Engineer: The target is angiopoietin-like protein 8 isoform X3 from the axolotl, Ambystoma mexicanum, and the site lies along its helices. The binder is an 87-residue minibinder.

Target sequence: MLGRETQQLWLLGKQLKGSILELQTEEKSIQRQSADIRKAFDEVLEGHQALERHVRKLELRLNGEWRPAKQRRASYLSRLKTQTEQQNLTLRFLMDIVQHQQQQMAEQRQQLSQLQEQIPNHLATRLR

Starting binder: SEEELKEALLDEIDFIEELVENEEDDEIVIFFVRQTAALVFLLLPDKKKKKFKKKAKKIIKKFKKKGSKRKKYAKEAKKIFKKALKR

Predicted structure:
Amino acid sequence: MLGRETQQLWLLGKQLKGSILELQTEEKSIQRQSADIRKAFDEVLEGHQALERHVRKLELRLNGEWRPAKQRRASYLSRLKTQTEQQNLTLRFLMDIVQHQQQQMAEQRQQLSQLQEQIPNHLATRLR
Amino acid sequence: SEEELKEALLDEIDFIEELVENEEDDEIVIFFVRQTAALVFLLLPDKKKKKFKKKAKKIIKKFKKKGSKRKKYAKEAKKIFKKALKR
């Protein structure tokens, strides 16, 4: 008699459906996080390019100035260059996160495909 | 790492006031404020993001209004960003 096996099949089906919905929800969360990271990356990149151009202009002006003014501006220019270096590190960090999220999404899509294949096999086996 | 990003961000927040004190172009100051806001937003828990985004948009608009009050806005931005990073 198949009564218990049929009930176990329905319970397994509910568990698989729940797991699929949970993975789909997590995928949407990762997609939203990726959009936020791309926004941050674009803002930092735009600022970095503008600051690099600005630093180059300031370097050219420093060559023609009096020594006292040149000393104050050289110190400030050094701090600006430090900020451009930190922007480069930030850009690298954000890119690494994006690569990790791409790998994570690929793994979740593989898990989802495997779970969706299990539902037809379990039903076909039990319904014979 | 995320902790290294947070430390760099705290230093960047302090640097916004230095940019204003050195009379930098509004474009440069605005880029720093925008990039700082985007990075703080990224580090916030989801439940705090909506409120912070509204505050960040308001302060960015104040900087875009060709400001005689940039020092005030830099201090306001610093408070908003540092408060968001606490916790």
């Amino acid at each position: 008699m198949l009564g218990r096996e049929t009930q176990q099949l329905w319970l397994l089906g509910k568990q698989l459906k729940g797991s699929i919905l949970e993975l789909q929800t997590e995928e949407k969360s990762i997609q939203r996080q990726s959009a936020d990271i791309r926004k941050a990356f674009d803002e930092v990149l735009e600022g970095h390019q503008a600051l690099e151009r600005h630093v180059r202009k300031l370097e050219l002006r420093l060559n023609g100035e009096w020594r006292p003014a040149k000393q104050r501006r050289a110190s400030y220019l050094s701090r600006l260059k430090t900020q451009t270096e930190q922007q480069n590190l930030t850009l690298r960090f954000l890119m690494d996160i994006v690569q990790h999220q791409q790998q994570q999404m690929a793994e979740q899509r593989q898990q989802l495909s495997q779970l969706q294949e299990q539902i037809p096999n379990h039903l076909a086996t039990r319904l014979r | 790492s995320e902790e290294e990003l947070k430390e760099a961000l705290l230093d960047e927040i302090d640097f916004i006031e230095e940019l204003v004190e050195n009379e930098e172009d509004d474009e440069i100051v605005i880029f720093f404020v925008r990039q700082t806001a985007a990075l703080v937003f990224l580090l916030l828990p989801d439940k705090k993001k909506k409120k912070f985004k509204k505050k960040a948009k308001k302060i960015i608009k104040k900087f875009k209004k060709k400001g005689s009050k940039r020092k005030k806005y830099a201090k306001e931005a610093k408070k908003i960003f540092k408060k968001a990073l606490k916790r």

How are substitutions in the binder judged?

Analyst: Each mutant is compared with the reference, the best design so far. Structures and outcomes alike are computed rather than measured, with each effect drawn from comparing predicted interfaces.

Engineer: What happens with phenylalanine 15 to alanine in helix 1, plus arginine 34 to glycine and glutamine 35 to glutamate in helix 2?

Analyst: Predicted affinity decreases sharply. In the reference, Phe15 lies against target Tyr76, Arg79, Leu80 and Gln83, Arg34 forms salt bridges with target Glu43 and Glu46, and Gln35 hydrogen-bonds to target Gln87. The mutant cannot be placed reliably, and no single substitution can be blamed.

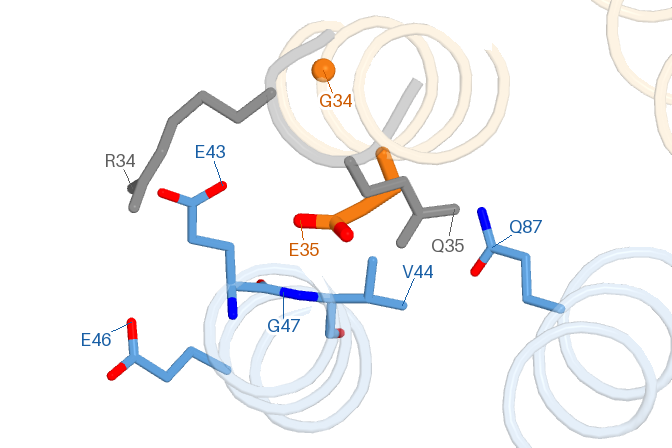
Glutamine 35 to glutamate and arginine 34 to glycine near target Glu43, Glu46 and Gln87, with old side chains gray, new ones orange and target residues blue. In every panel, a dashed line is a polar contact in that particular model; some don't hold up in repeat predictions, and the text doesn't count them.

Engineer: And isoleucine 28 to valine and glutamine 35 to leucine in helix 2, with lysine 49 to glutamine in helix 3?

Analyst: The modelled interaction gets weaker. Val28 keeps target His54 but loses Ala50, Leu35 cannot hydrogen-bond to target Gln87, and Gln49 gives up the salt bridge to target Asp36. Any of these losses may contribute.

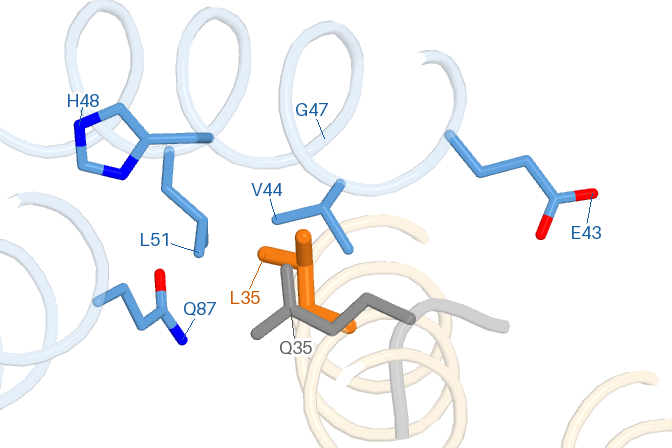
Glutamine 35 to leucine beside target Val44, Gly47 and Gln87.

Engineer: What about isoleucine 28 to leucine, glutamine 35 to isoleucine and phenylalanine 41 to arginine, all in helix 2?

Analyst: The set is predicted to be neutral, so the reference stays. Ile35 loses the hydrogen bond to target Gln87 and Arg41 only grazes target Asp36, while Leu28 reaches target Leu51. New hydrophobic contact may offset the losses.

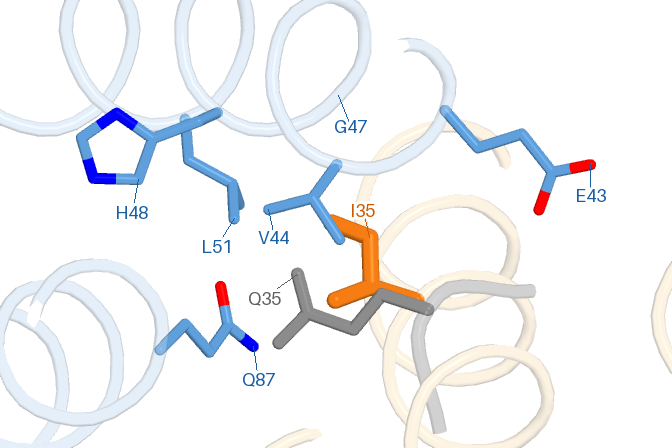
Glutamine 35 to isoleucine beside target Val44, Gly47 and Gln87.

Engineer: And aspartate 46 to leucine, in helix 3?

Analyst: This mutant is predicted to bind more tightly and becomes the reference. Neither side chain touches the target consistently, so direct contact does not explain the gain. In the binder's loop, Glu23 takes over from Glu24 in hydrogen-bonding to target His54 and Tyr76.

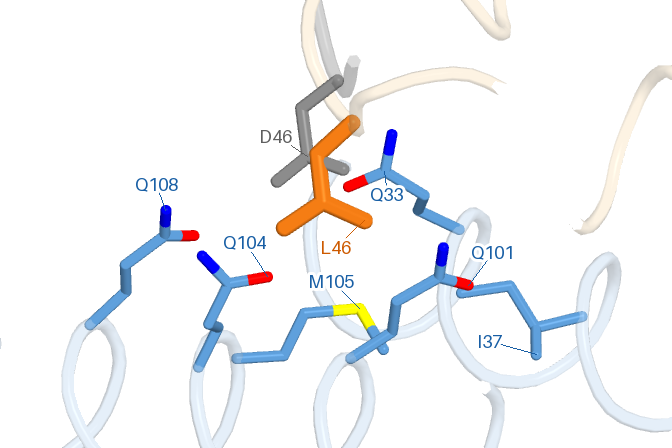
Aspartate 46 to leucine near target Gln33, Ile37 and Gln101, with the old binder laid onto the new pose.

Engineer: What does isoleucine 28 to phenylalanine do?

Analyst: It comes out behind in the prediction. Ile28 touches target His54, whereas the larger ring also reaches Ala50, Leu51 and Leu80. The contacts leave the decline unexplained: touching more residues need not help.

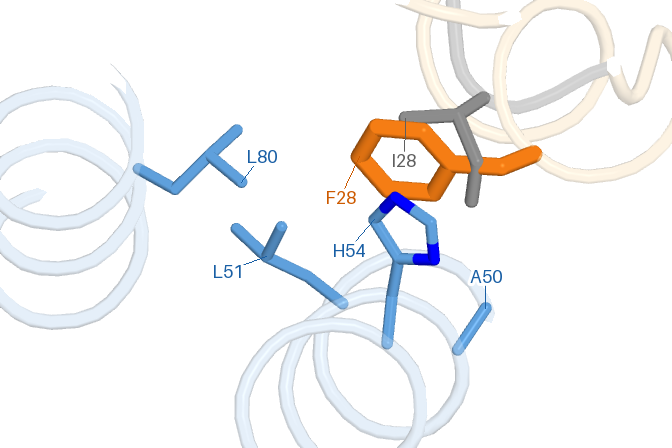
Isoleucine 28 to phenylalanine among target Ala50, Leu51, His54 and Leu80.

Engineer: How about glutamate 23 to leucine, alanine 38 to phenylalanine and lysine 49 to leucine?

Analyst: The modelled interaction gets much weaker, with no dependable arrangement of the complex. Leucine cannot make Glu23's hydrogen bonds, and a ring may crowd the spot where Ala38 of helix 2 meets target Ala40 and Glu43.

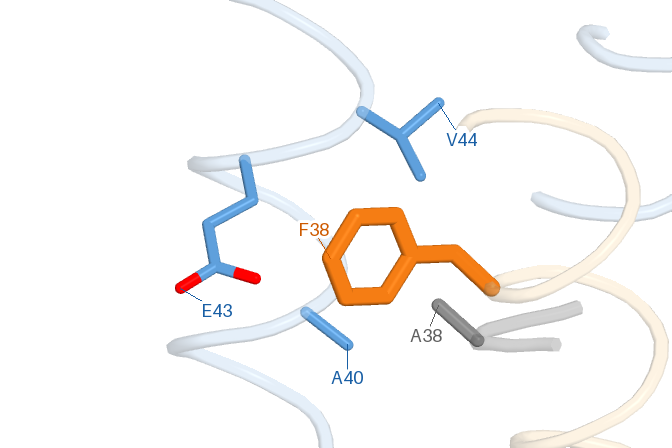
Alanine 38 to phenylalanine beside target Ala40, Glu43 and Val44.

Engineer: And leucine 5 to isoleucine and glutamate 18 to glutamine in helix 1, with glutamate 23 to arginine?

Analyst: Predicted affinity decreases. Ile5 still meets target Thr90 and Phe93, but Gln18 trades a salt bridge with target Arg79 for a hydrogen bond. Arg23 lets go of target His54 and Tyr76, and binder Glu24 steps in. The lost charge pair is one plausible cause.

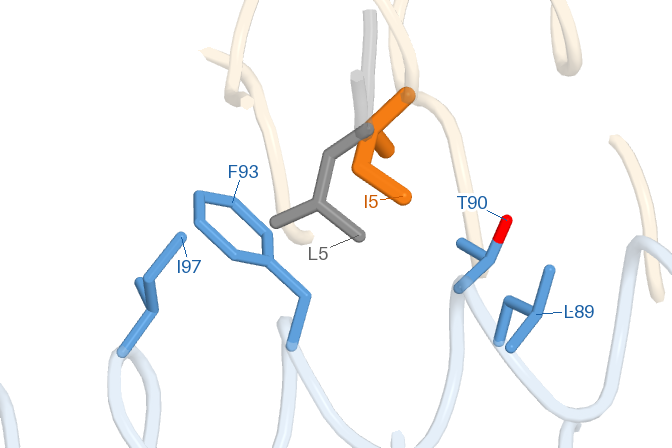
Leucine 5 to isoleucine beside target Thr90 and Phe93.

Engineer: What of glutamate 4 to leucine in helix 1, with glutamine 35 to leucine and leucine 46 to glutamine?

Analyst: Together they are predicted to be deleterious. Position 4 stays off the target, and Gln46 only brushes target Arg32. Leu35 adds contact with target Glu43 and Gly47 but loses the hydrogen bond to Gln87. That loss or the removal of Leu46 could be responsible.

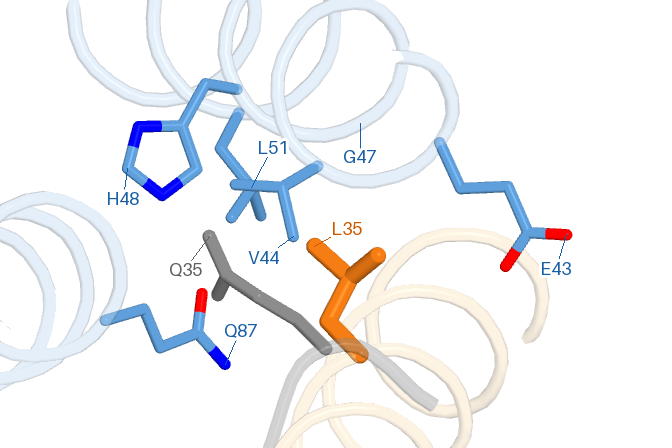
Glutamine 35 to leucine near target Glu43, Val44, Gly47 and Gln87.

Engineer: And glutamine 35 to alanine alone?

Analyst: The mutant is predicted to bind more weakly. Ala35 keeps target Val44 but no longer reaches Gln87, suggesting that glutamine's length, its hydrogen-bonding amide or both are useful here.

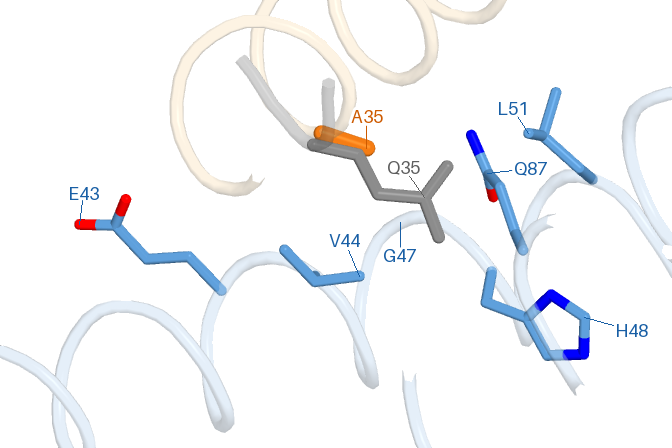
Glutamine 35 to alanine near target Val44 and Gln87.

Engineer: How does leucine 46 to serine fare?

Analyst: It falls behind in the prediction. Neither residue holds a lasting target contact, and binder Glu24 again replaces Glu23 at target His54 and Tyr76. Leucine may act indirectly, perhaps by steadying helix 3.

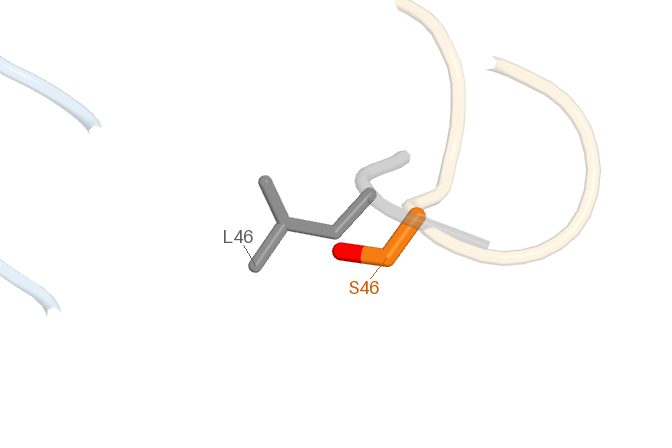
Leucine 46 to serine, with the old binder laid onto the new pose and no target residue near enough to draw.

Engineer: What about alanine 8 to aspartate, asparagine 22 to lysine and glutamate 23 to tryptophan?

Analyst: Predicted affinity drops steeply, and the binder's placement becomes uncertain. In the reference, Ala8 and Asn22 of helix 1 rest against target Gln86 and Tyr76 respectively, while Glu23 bonds to target His54 and Tyr76. The new charges or added bulk may fit poorly.

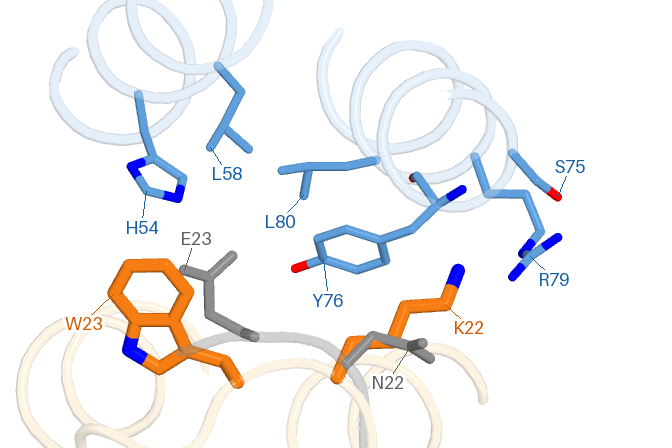
Glutamate 23 to tryptophan and asparagine 22 to lysine near target His54 and Tyr76, with the mutant laid onto the earlier design's pose.

Engineer: And isoleucine 28 to phenylalanine, phenylalanine 31 to leucine and lysine 49 to arginine?

Analyst: The modelled interaction gets stronger, and all three enter the reference. Phe28 adds target Leu51 to its His54 contact, and Leu31 in helix 2 skims target Glu46 and Ala50. Arg49 hydrogen-bonds to target Gln101, where Lys49 has no stable partner. Since Phe28 alone is unfavorable, the gain presumably depends on one or both companions.

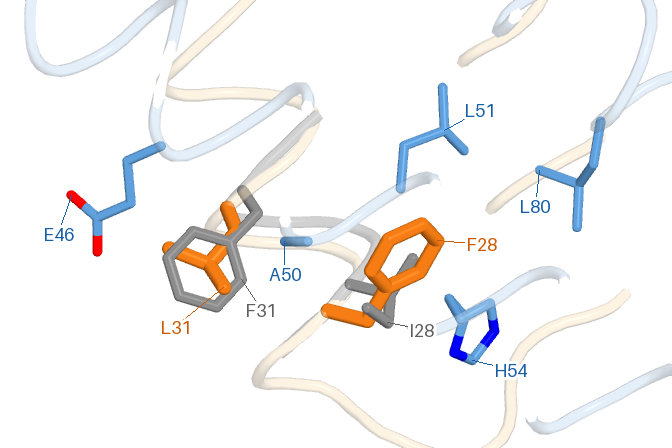
Isoleucine 28 to phenylalanine and phenylalanine 31 to leucine near target Glu46, Ala50, Leu51 and His54.

Engineer: What does glutamate 18 to serine do?

Analyst: It is predicted to be strongly deleterious. Glu18 lies against target Tyr76 and Arg79 and forms a salt bridge with the arginine. Short, uncharged serine offers only a hydrogen bond to Arg79.

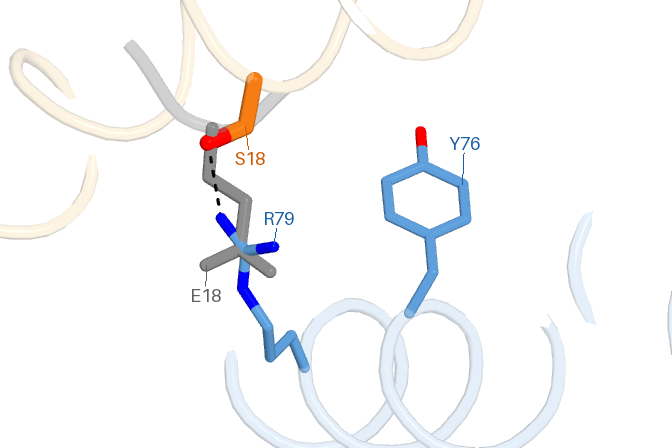
Glutamate 18 to serine beside target Tyr76 and Arg79.

Engineer: And glutamate 18 to aspartate?

Analyst: Predicted affinity is essentially unchanged, and the reference keeps Glu18. Aspartate loses the packing but preserves the salt bridge to target Arg79. Set beside serine, this suggests that charge matters more than length.

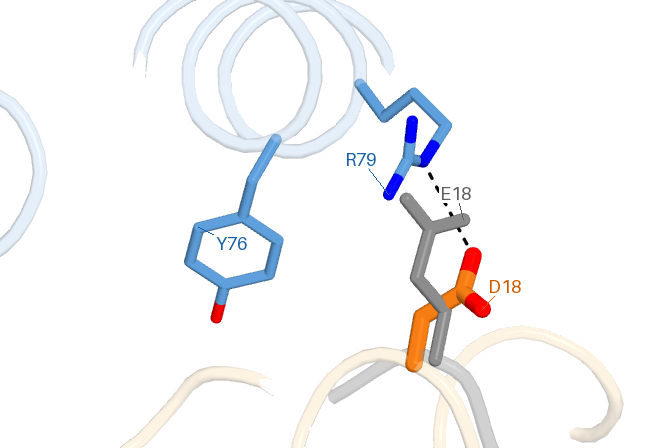
Glutamate 18 to aspartate beside target Tyr76 and Arg79.

Engineer: How about phenylalanine 15 to lysine, alanine 38 to arginine and phenylalanine 41 to leucine?

Analyst: That mutant comes out far behind in the prediction, without a trustworthy bound structure. Long, positive side chains replace Phe15, beside target Arg79 and Leu80, and Ala38, against target Ala40, so repulsion or crowding is plausible. Phe41's ring also leaves target Asp36 and Ala40.

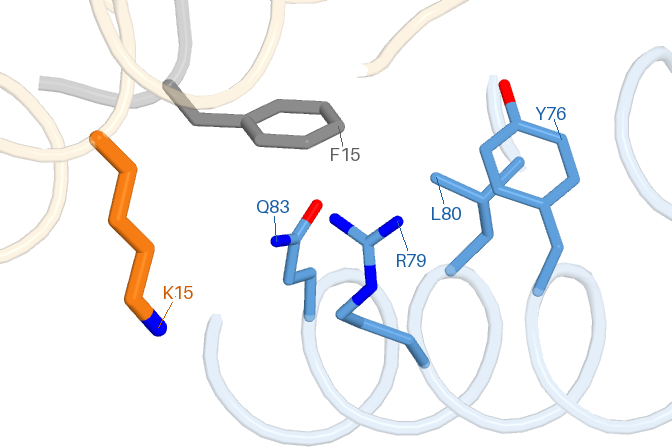
Phenylalanine 15 to lysine among target Tyr76, Arg79, Leu80 and Gln83.

Engineer: And glutamine 35 to glutamate, leucine 39 to valine and phenylalanine 41 to tyrosine, along helix 2?

Analyst: It is predicted to bind far more weakly. Glu35 still bonds to target Gln87 but loses the hydrogen bond to Val44's backbone, perhaps because a carboxylate cannot donate one. Val39 exchanges target Val44 and Leu94 for Thr90. Tyr41 gains a hydrogen bond to target Asp36, while binder Arg49 loses its bond to target Gln101.

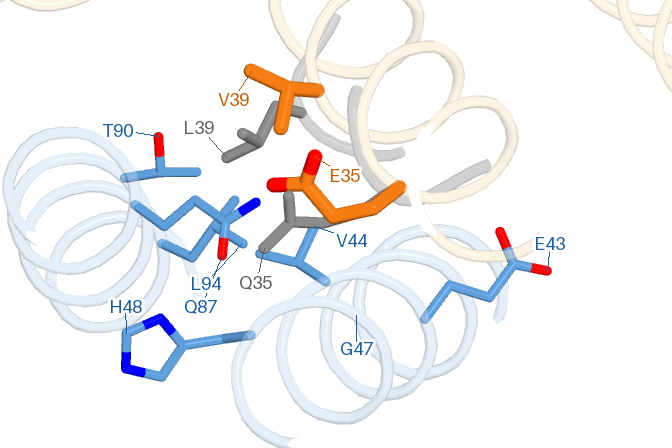
Glutamine 35 to glutamate and leucine 39 to valine near target Val44, Gln87, Thr90 and Leu94.

Engineer: What about glutamate 12 to glutamine in helix 1, with leucine 39 to alanine and phenylalanine 41 to tryptophan?

Analyst: Predicted affinity increases, making this the reference. Gln12 rests against target Gln87 without the earlier hydrogen bond, and Ala39 nearly withdraws from target Val44 and Leu94. Trp41 keeps target Asp36 and Ala40 and adds Ile37. Its broader ring may help, though no mutant isolates it.

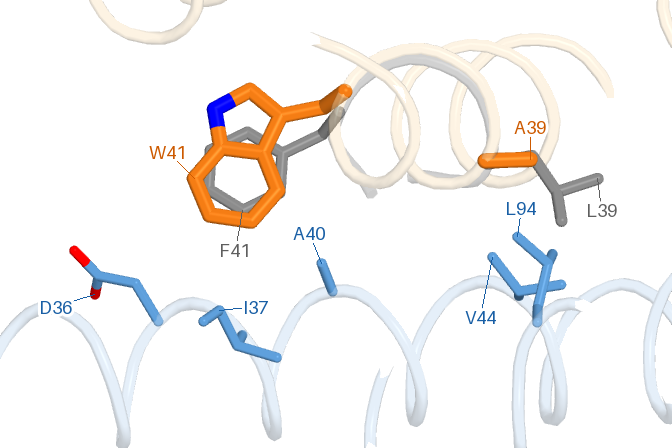
Phenylalanine 41 to tryptophan and leucine 39 to alanine near target Asp36, Ile37, Ala40, Val44 and Leu94.

Engineer: And leucine 5 to histidine, glutamine 12 to serine and phenylalanine 15 to threonine?

Analyst: The modelled interaction gets weaker. His5 hydrogen-bonds to target Thr90, Ser12 to target Gln83, and Thr15 to target Arg79 and Gln83. Yet these positions lose contact with target Leu94, Gln87 and Leu80 respectively. The new polar bonds apparently do not repay the lost packing.

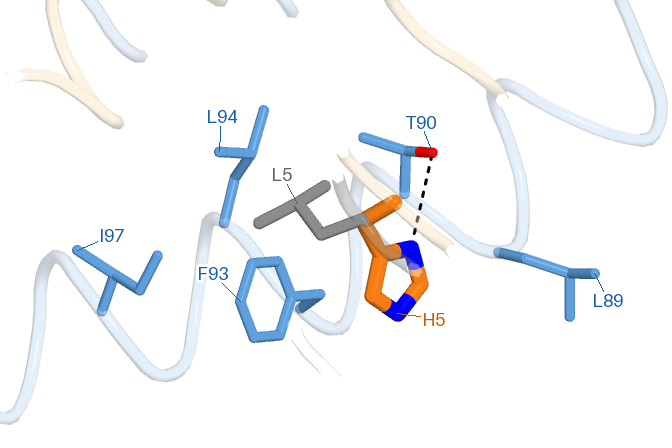
Leucine 5 to histidine near target Thr90, Phe93 and Leu94.

Engineer: Which design is best overall?

Analyst: The one carrying Gln12, Phe28, Leu31, Ala39, Trp41, Leu46 and Arg49, which is predicted to bind far more tightly than the start. Its interface is modelled with confidence, and its Leu46 now touches target Gln33.

Final binder: SEEELKEALLDQIDFIEELVENEEDDEFVILFVRQTAAAVWLLLPLKKRKKFKKKAKKIIKKFKKKGSKRKKYAKEAKKIFKKALKR

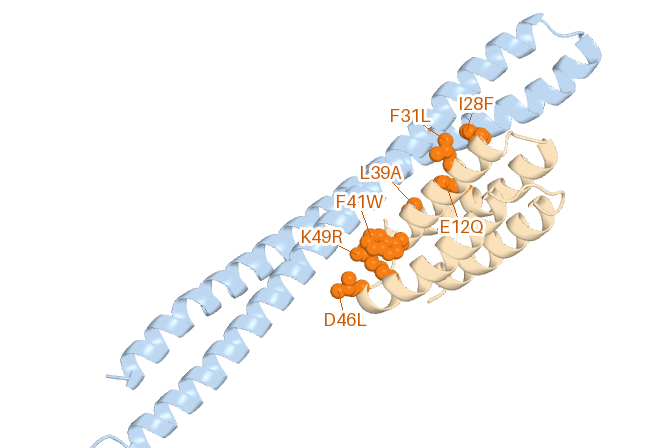
The whole final complex, with the target pale blue, the binder pale orange and side chains that differ from the start as orange spheres.

Engineer: What does this target want from a binder?

Analyst: From single substitutions, the predictions favor a negative charge at binder position 18 facing target Arg79, glutamine over alanine at 35 facing target Gln87, and leucine over aspartate or serine at 46.

Less certainly, grouped substitutions favor hydrophobic Leu5 against target Phe93 and Leu94, Phe15 against target Leu80, and small residues at binder positions 8 and 38. Phe28, Leu31 and Arg49 are favored as a set, as are Gln12, Ala39 and Trp41. The final model also sets binder Leu42 into a hydrophobic patch around target Ile37 and Val98, and a loop glutamate against target His54 and Tyr76.

The predictions argue against removing the charge at binder position 18, and against combinations that put polar residues at 15, bulky ones at 38 or glutamate at 35.